The target was subunit Rpo11 of the DNA-directed RNA polymerase from Thermoprotei: MSIDLIPRIKIEKRNDRELIFTLTGDQHGIPNLISKLAIRKPYVSYAAYIVDHPQTSQPRVVIITDGTRDPVDVLIEILIEAKTYAQNLKEAIEKLL

The starting binder was a nanobody of 118 residues: ELQLVESGGGLVQAGGSLTVSCAASGFTLGGQILHWSRQAPGKERELVATILSRGRTYYADTVKGRFTISRDNAKNTLYLQMNSLKPEDTAMYYCARIVVTPELYLYWGQGTQVTVSG

Backbone model:
Amino acid sequence: MSIDLIPRIKIEKRNDRELIFTLTGDQHGIPNLISKLAIRKPYVSYAAYIVDHPQTSQPRVVIITDGTRDPVDVLIEILIEAKTYAQNLKEAIEKLL
Amino acid sequence: ELQLVESGGGLVQAGGSLTVSCAASGFTLGGQILHWSRQAPGKERELVATILSRGRTYYADTVKGRFTISRDNAKNTLYLQMNSLKPEDTAMYYCARIVVTPELYLYWGQGTQVTVSG
Repeated sequence: MSIDLIPRIKIEKRNDRELIFTLTGDQHGIPNLISKLAIRKPYVSYAAYIVDHPQTSQPRVVIITDGTRDPVDVLIEILIEAKTYAQNLKEAIEKLL
Repeated sequence: ELQLVESGGGLVQAGGSLTVSCAASGFTLGGQILHWSRQAPGKERELVATILSRGRTYYADTVKGRFTISRDNAKNTLYLQMNSLKPEDTAMYYCARIVVTPELYLYWGQGTQVTVSG
């Protein structure tokens, strides 16, 4: 079987420097983590986590690069890093249990 | 229609090398975000290696220094060169494309089996 969506990301705007997207089904954790990891990158000029209507709207994430990196590449890089952090935490917990 | 077809798997002795390939049809590989994942029976799928749209690469810690992801745009083929293979590398290996549309999602093939003995 050939198709999988994890996480569900809907792109609202994309160009060579800017990416704006929403995450379906997540209210707080993942969009904020993505924005925090993005700002740590030297090639990211701006990153923010935006919630227009906390009760009804999905969070929006903005990533703007300095032009040396494609912002979709930056998003994928961040997702790889976030998965690595989660796996490292899982392994540490398993050693304590 | 997008298709990814993995090949080149097989049985190899520990310490040996193997290259698996992923032939793409229905799109050109240049500028795409591509990766290899693997899954052993009873285990979770593991991201192995990624090549980004402009060529930057990432590797899982378990394969760093042993595996190399590359693509050949002329052959429209993604590769994973695997060196210093260990029994723990035994898995079904899948190539995948990250498809950029209004939704961002993964599309991958049927896989190729790599078995490391010894």

Residues are numbered sequentially along each chain, without an antibody numbering scheme. One part of the target site was a helix on which nonpolar Val72, Ile76 and Ile80 lay beside acidic Asp73 and Glu77, with Arg69 in the preceding loop. The binder met this helix with CDR2, joined by residues from CDR1, CDR3 and the framework. The other part was the target's N-terminal stretch, including the strand bearing Ile9, Lys10 and Ile11, which the binder's CDR3 engaged through backbone hydrogen bonds. All structures and outcomes described here came from computation, not from experiment.

Each round mutated the best design so far, called the parent. The first put methionine in place of Ile98 and glutamate in place of Leu104, both in CDR3, and came out far behind in the prediction. In the parent, Ile98 rested on the target's Ile76, while Leu104 lay against target Ile9 and paired with its backbone. The variant could not be placed reliably on the target. A carboxylate is costly to bury among nonpolar groups, which made Glu104 a plausible cause, although the two mutations were not separated.

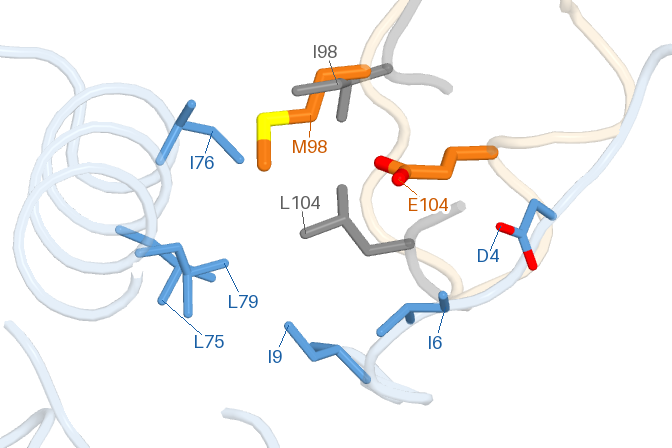
Glutamate in place of Leu104 and methionine in place of Ile98, laid onto the parent's pose, with old side chains gray, new ones orange and target residues, including Ile9, Leu75 and Ile76, blue. The close-ups each come from a single predicted structure, whose polar contacts are dashed; the description keeps to bonds found in a majority of the models.

With phenylalanine in place of Thr50 in CDR2 and tyrosine in place of Leu104, the second round also fell far behind. Thr50 had touched the target's Ile80, and Leu104 its Ile9, but the new sequence yielded no dependable binding geometry. Either ring may have been too bulky for the space it inherited.

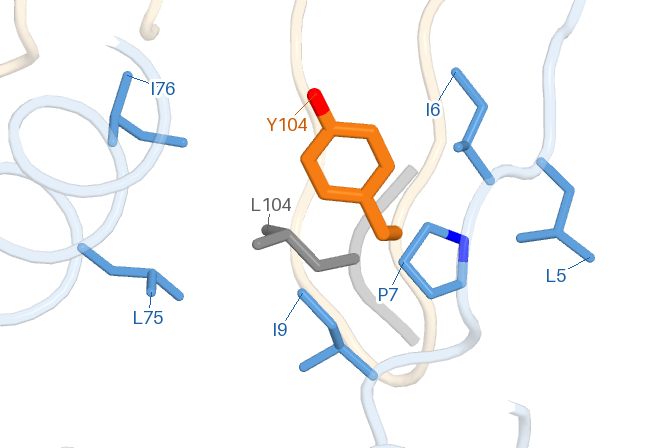
Tyrosine in place of Leu104, shown with target residues including Ile6, Ile9 and Leu75.

Round three made a single mutation, valine in place of Ile98, and came out ahead in the prediction. Valine kept the contact with the target's Ile76, offering the same branched, nonpolar character with one carbon fewer. Farther along CDR3, Tyr105 left target Ile3 and Leu5, and Leu106 lost its backbone hydrogen bond to target Asp4. The smaller residue may have let the loop settle more comfortably, though the contacts alone did not explain the gain. This variant became the parent.

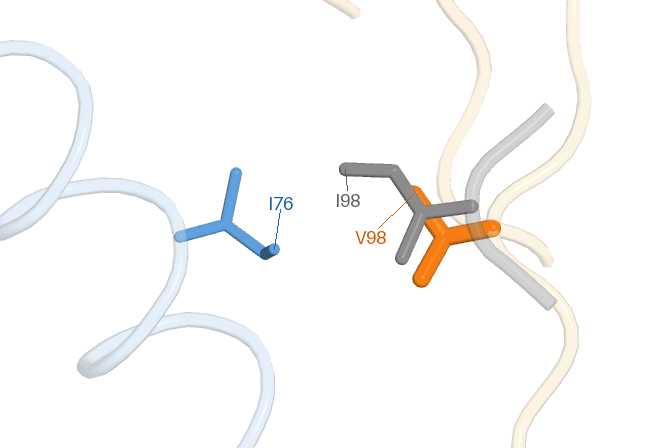
Valine in place of Ile98, beside the target's Ile76.

Round four brought glutamate in place of Pro102 and threonine in place of Tyr105, both in CDR3, and the pair moved ahead of the parent. Glu102 preserved proline's main-chain hydrogen bond with the target's Ile11, and position 105 had no lasting contact before or after. The binder's Val100 gained a contact with target Val72. A less constrained backbone, or an acid near the target's basic strand residues, may have helped, but neither mutation could be credited alone. Both were carried forward.

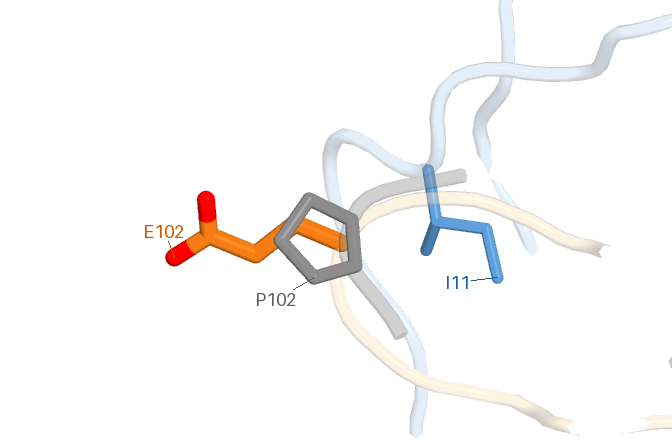
Glutamate in place of Pro102, beside the target's Ile11.

In round five, valine in place of Tyr58 in CDR2 left the design behind in the prediction. Tyrosine had lain across the target's Glu77 and Ile80 and hydrogen-bonded to the glutamate. Valine reached only Ile80. This partly polar, partly greasy patch appeared better served by a ring tipped with a hydroxyl, and Tyr58 stayed.

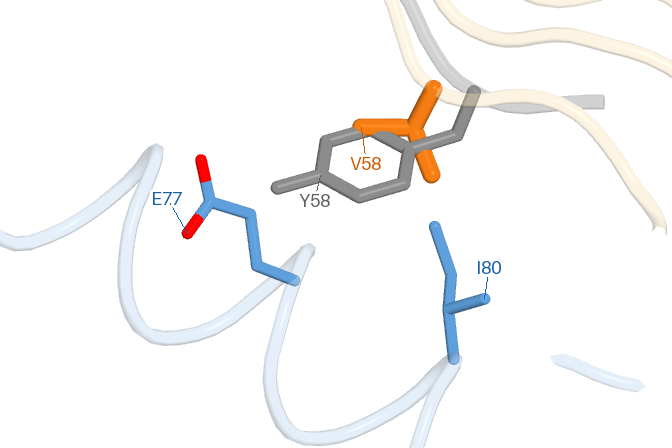
Valine in place of Tyr58, with the target's Glu77 and Ile80.

The sixth round combined aspartate in place of Arg54 in CDR2 with serine in place of Thr105, and it came out ahead. Arg54 had hydrogen-bonded to the backbone of the target's Thr68. Asp54 instead formed a salt bridge with target Arg69 and a backbone hydrogen bond to target Asp73, at the price of lying near that residue's negative charge. The binder's Arg56 settled against target Arg69 and gave up its salt bridge to target Glu77, while Leu52 and Val100 lost contact with target Glu77 and Val72, respectively. Since position 105 still had no stable partner, the charge reversal was the likelier source of the gain, though it was not tested alone. Both mutations entered the parent.

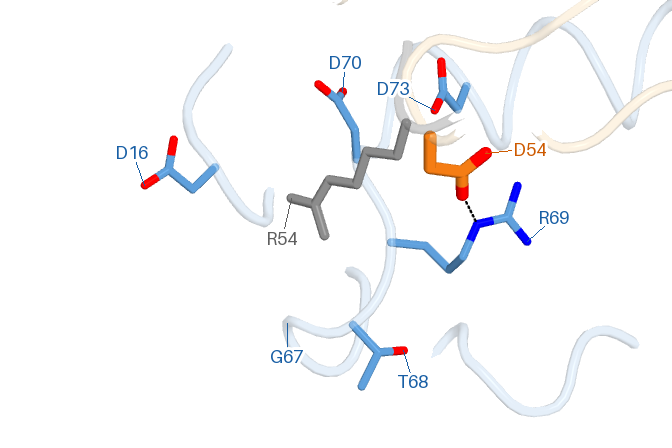
Aspartate in place of Arg54, among target residues including Thr68, Arg69 and Asp73.

Methionine in place of His35 in CDR1 and tryptophan in place of Glu103 in CDR3 made up round seven, which finished about level with the parent. Either residue at position 35 only grazed the target's Ile76. Glu103 had formed salt bridges with target Arg8 and Lys10, whereas tryptophan spread over those residues and target Ile9 and Thr24. The binder's Val100 and Leu104 also picked up target Val72 and Ile6, respectively. Broader packing may have offset the lost charge pairs, and the parent was retained.

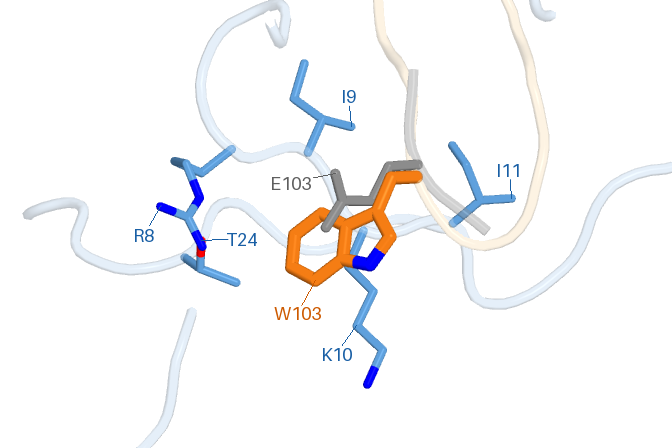
Tryptophan in place of Glu103, with the target's Arg8, Ile9, Lys10, Ile11 and Thr24.

Round eight put valine in place of Ile33 in CDR1 and glutamate in place of Arg56 in CDR2, and the prediction placed it far behind. Ile33 had spanned the target's Val72, Asp73 and Ile76, of which valine kept only Ile76. Glu56 turned a like-charge encounter with target Arg69 into a salt bridge, but neighbouring Asp54 lost its backbone hydrogen bond to target Asp73. The new ion pair seemingly could not make up for a looser fit on the helix, and another acid near that acidic surface may itself have been a burden.

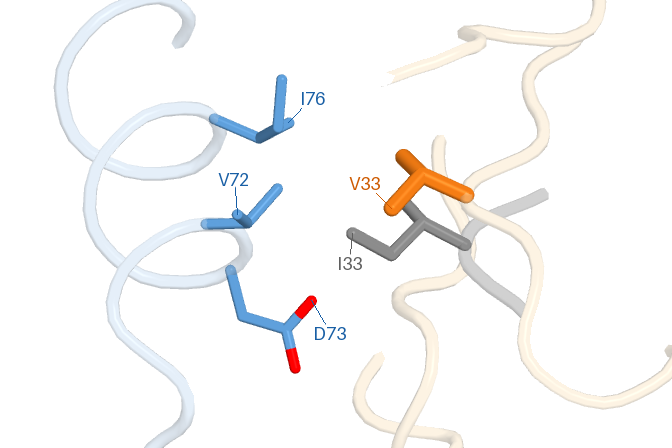
Valine in place of Ile33, with the target's Val72, Asp73 and Ile76.

The ninth round, with glycine in place of Asp54 and leucine in place of Val98, came out behind. Glycine kept the backbone hydrogen bond to the target's Asp73 but had no side chain to pair with target Arg69. Leucine still touched target Ile76, while the binder's Arg56 and Glu103 no longer packed against target Arg69 and Arg8, respectively. The missing salt bridge, the added bulk at position 98, or both could have been responsible.

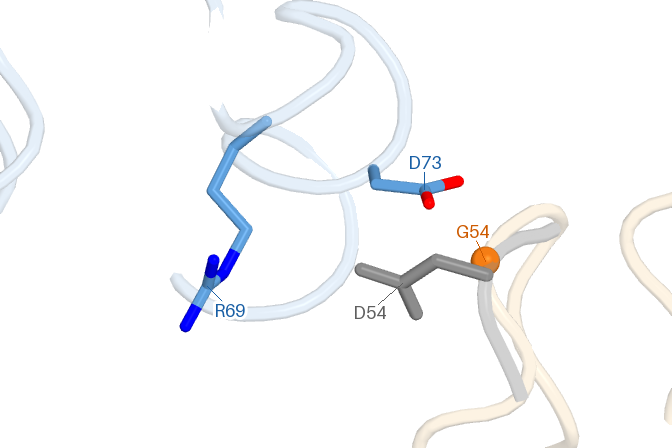
Glycine in place of Asp54, with the target's Arg69 and Asp73.

In round ten, serine in place of Gly30 in CDR1 and phenylalanine in place of Val98 sent the design far behind in the prediction. Position 30 made no persistent contact in either form. Phe98 still met the target's Ile76, and CDR3 even added contacts, from Val100 to target Ile11 and Val72 and from Leu104 to target Ile76. These contacts did not account for the setback. Crowding by the ring or the loss of glycine's flexibility might have done so.

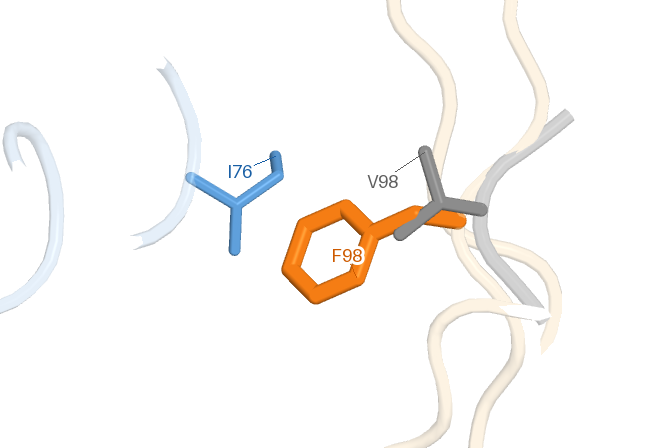
Phenylalanine in place of Val98, beside the target's Ile76.

Round eleven tested phenylalanine in place of Ile33 by itself, and the variant trailed far behind. Isoleucine had fitted against the target's Val72, Asp73 and Ile76, whereas with phenylalanine no convincing complex emerged. The rigid ring probably needed more room than the helix allowed.

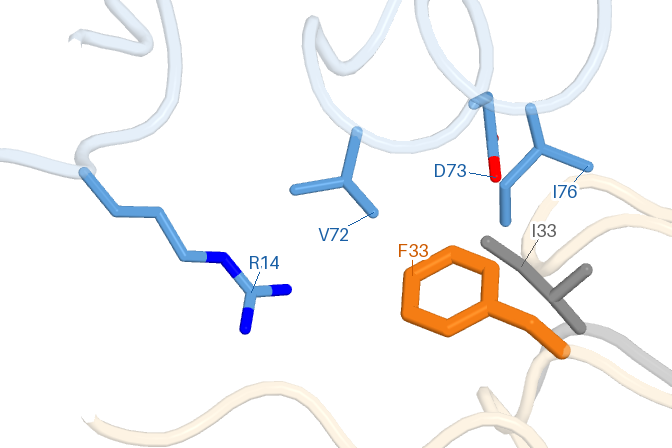
Phenylalanine in place of Ile33, with the target's Arg14, Val72, Asp73 and Ile76.

Valine in place of Tyr58 returned in round twelve, now with isoleucine in place of Val100 in CDR3, and the combination came out behind. Ile100 kept its contact with the target's Arg14 and extended to target Val72, but Val58 again failed to reach target Glu77. The binder also lost the backbone hydrogen bond from Asp54 to target Asp73 and the packing of Glu103 against target Arg8. The result echoed round five, suggesting that the extra reach at position 100 did not compensate for the tyrosine.

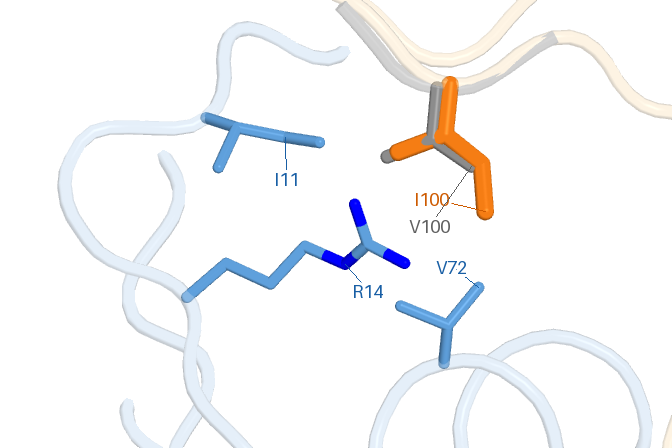
Isoleucine in place of Val100, with the target's Ile11, Arg14 and Val72.

Round thirteen, serine in place of Tyr58, ended far behind in the prediction. The variant had no well-defined position on the target. Serine retained a hydroxyl, but was presumably too short to deliver it to the target's Glu77 or to cover Ile80 as the ring had.

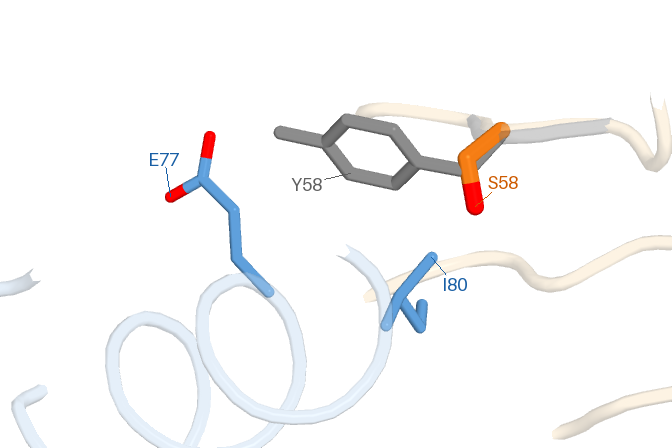
Serine in place of Tyr58, laid onto the parent's pose with the target's Glu77 and Ile80.

Arginine in place of Tyr58, together with methionine in place of Val98, put round fourteen far behind as well. In principle arginine could have paired with the target's Glu77, and methionine could have covered its Ile76, but no reliable arrangement was found. Long, flexible side chains may have been poor substitutes for the flat ring and compact valine, although their separate effects were unknown.

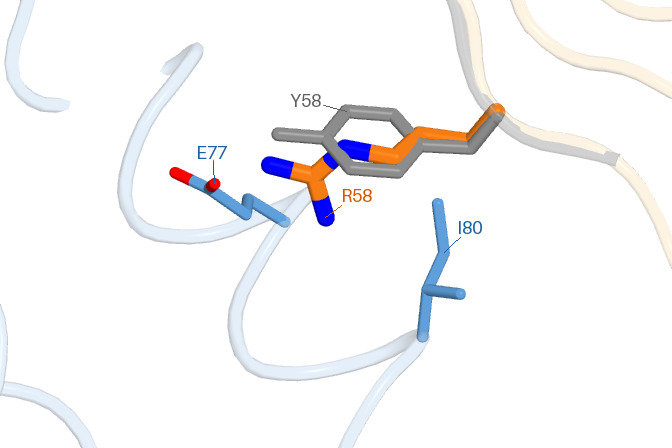
Arginine in place of Tyr58, overlaid on the parent's pose with the target's Glu77 and Ile80.

The fifteenth round put alanine in place of Ser53 in CDR2 and came out far behind. Serine had hydrogen-bonded to the target's Asp73 through both its backbone and its side chain, and the alanine variant could not be docked with confidence. Because only a hydroxyl had been removed, the result pointed to that group's bond with the carboxylate as an anchor for the loop.

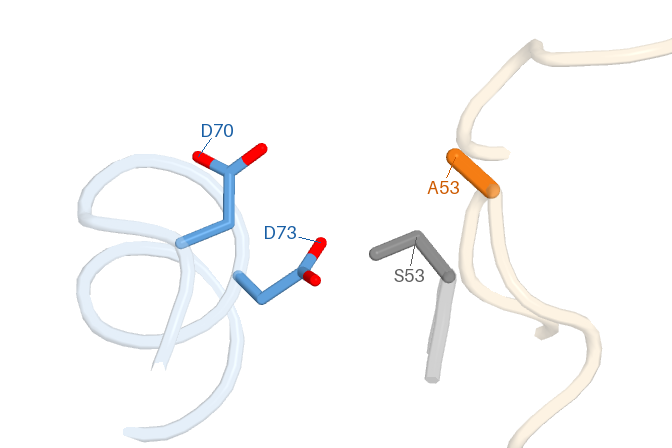
Alanine in place of Ser53, with the target's Asp70 and Asp73.

With tryptophan in place of Ile33, round sixteen landed far behind the parent. No trustworthy interface replaced isoleucine's fit on the target's Val72, Asp73 and Ile76. Taken with the phenylalanine result, this suggested a space too tight for an aromatic side chain.

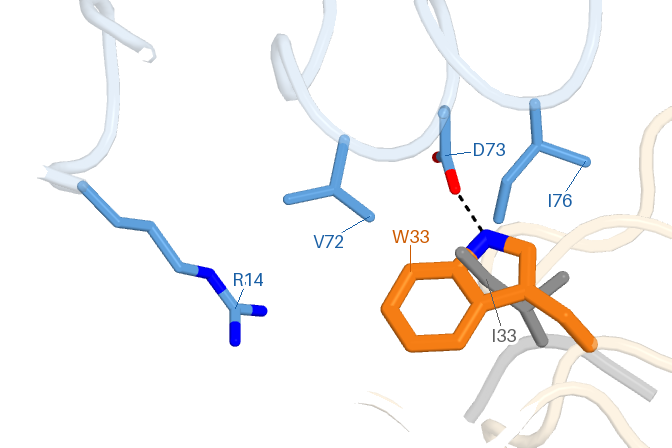
Tryptophan in place of Ile33, with the target's Arg14, Val72, Asp73 and Ile76.

Round seventeen introduced methionine in place of Thr50, which came out behind in the prediction. Threonine had touched the target's Ile80, whereas methionine reached to target Ile76, and the binder's Ile33 and Val98 both lost their contact with that residue. The longer chain appeared to displace its neighbours, and new contacts from Leu52 to target Glu77 and from Val100 to target Val72 did not make up the difference.

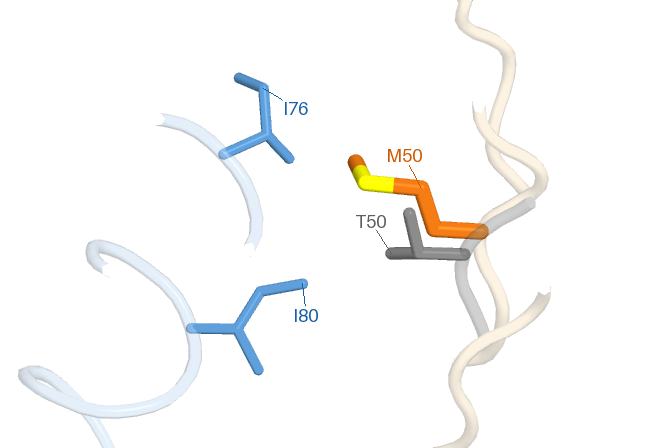
Methionine in place of Thr50, with the target's Ile76 and Ile80.

The best design overall was the parent established in round six: ELQLVESGGGLVQAGGSLTVSCAASGFTLGGQILHWSRQAPGKERELVATILSDGRTYYADTVKGRFTISRDNAKNTLYLQMNSLKPEDTAMYYCARVVVTEELSLYWGQGTQVTVSG

It differed from the start by Asp54, Val98, Glu102 and Ser105, and came out far ahead of it in the prediction. Its interface was modelled with moderate confidence.

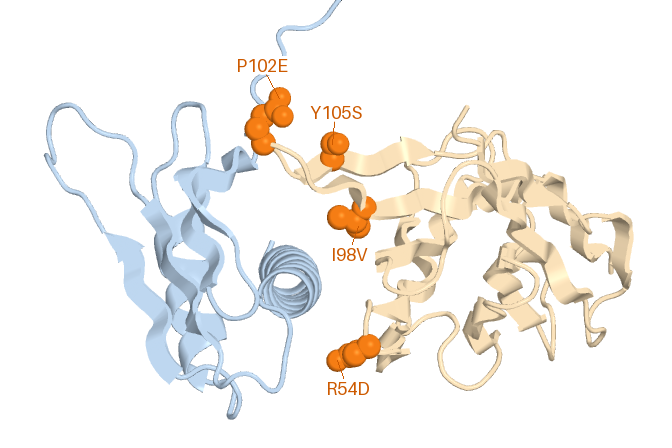
The whole final complex, with the target pale blue, the binder pale orange and the side chains that differ from the start as orange spheres.

Against the target's helix, the predictions favored closely sized side chains: binder Ile33 across Val72, Asp73 and Ile76, compact Val98 on Ile76, and small Thr50 at Ile80. Around this core they favored matched polar groups, with the binder's Ser53 hydroxyl on target Asp73, the ring and hydroxyl of Tyr58 on target Ile80 and Glu77, and probably an acid at position 54 facing target Arg69. Along the strand, the preferred design paired the backbones of binder residues 102 and 104 with target Ile11 and Ile9, and tucked Leu104 among those residues and target Leu75. Binder position 103 appeared to accept either charge pairing or aromatic packing.

The predictions disfavored aromatic rings at binder position 33, a long side chain at 50, removal of the hydroxyl at 53 and every replacement tried for Tyr58. On the weaker evidence of paired mutations, they also argued against enlarging Val98 or putting a charge or a ring at 104. Additional contacts were of little predicted benefit when they came at the expense of the existing fit on the helix.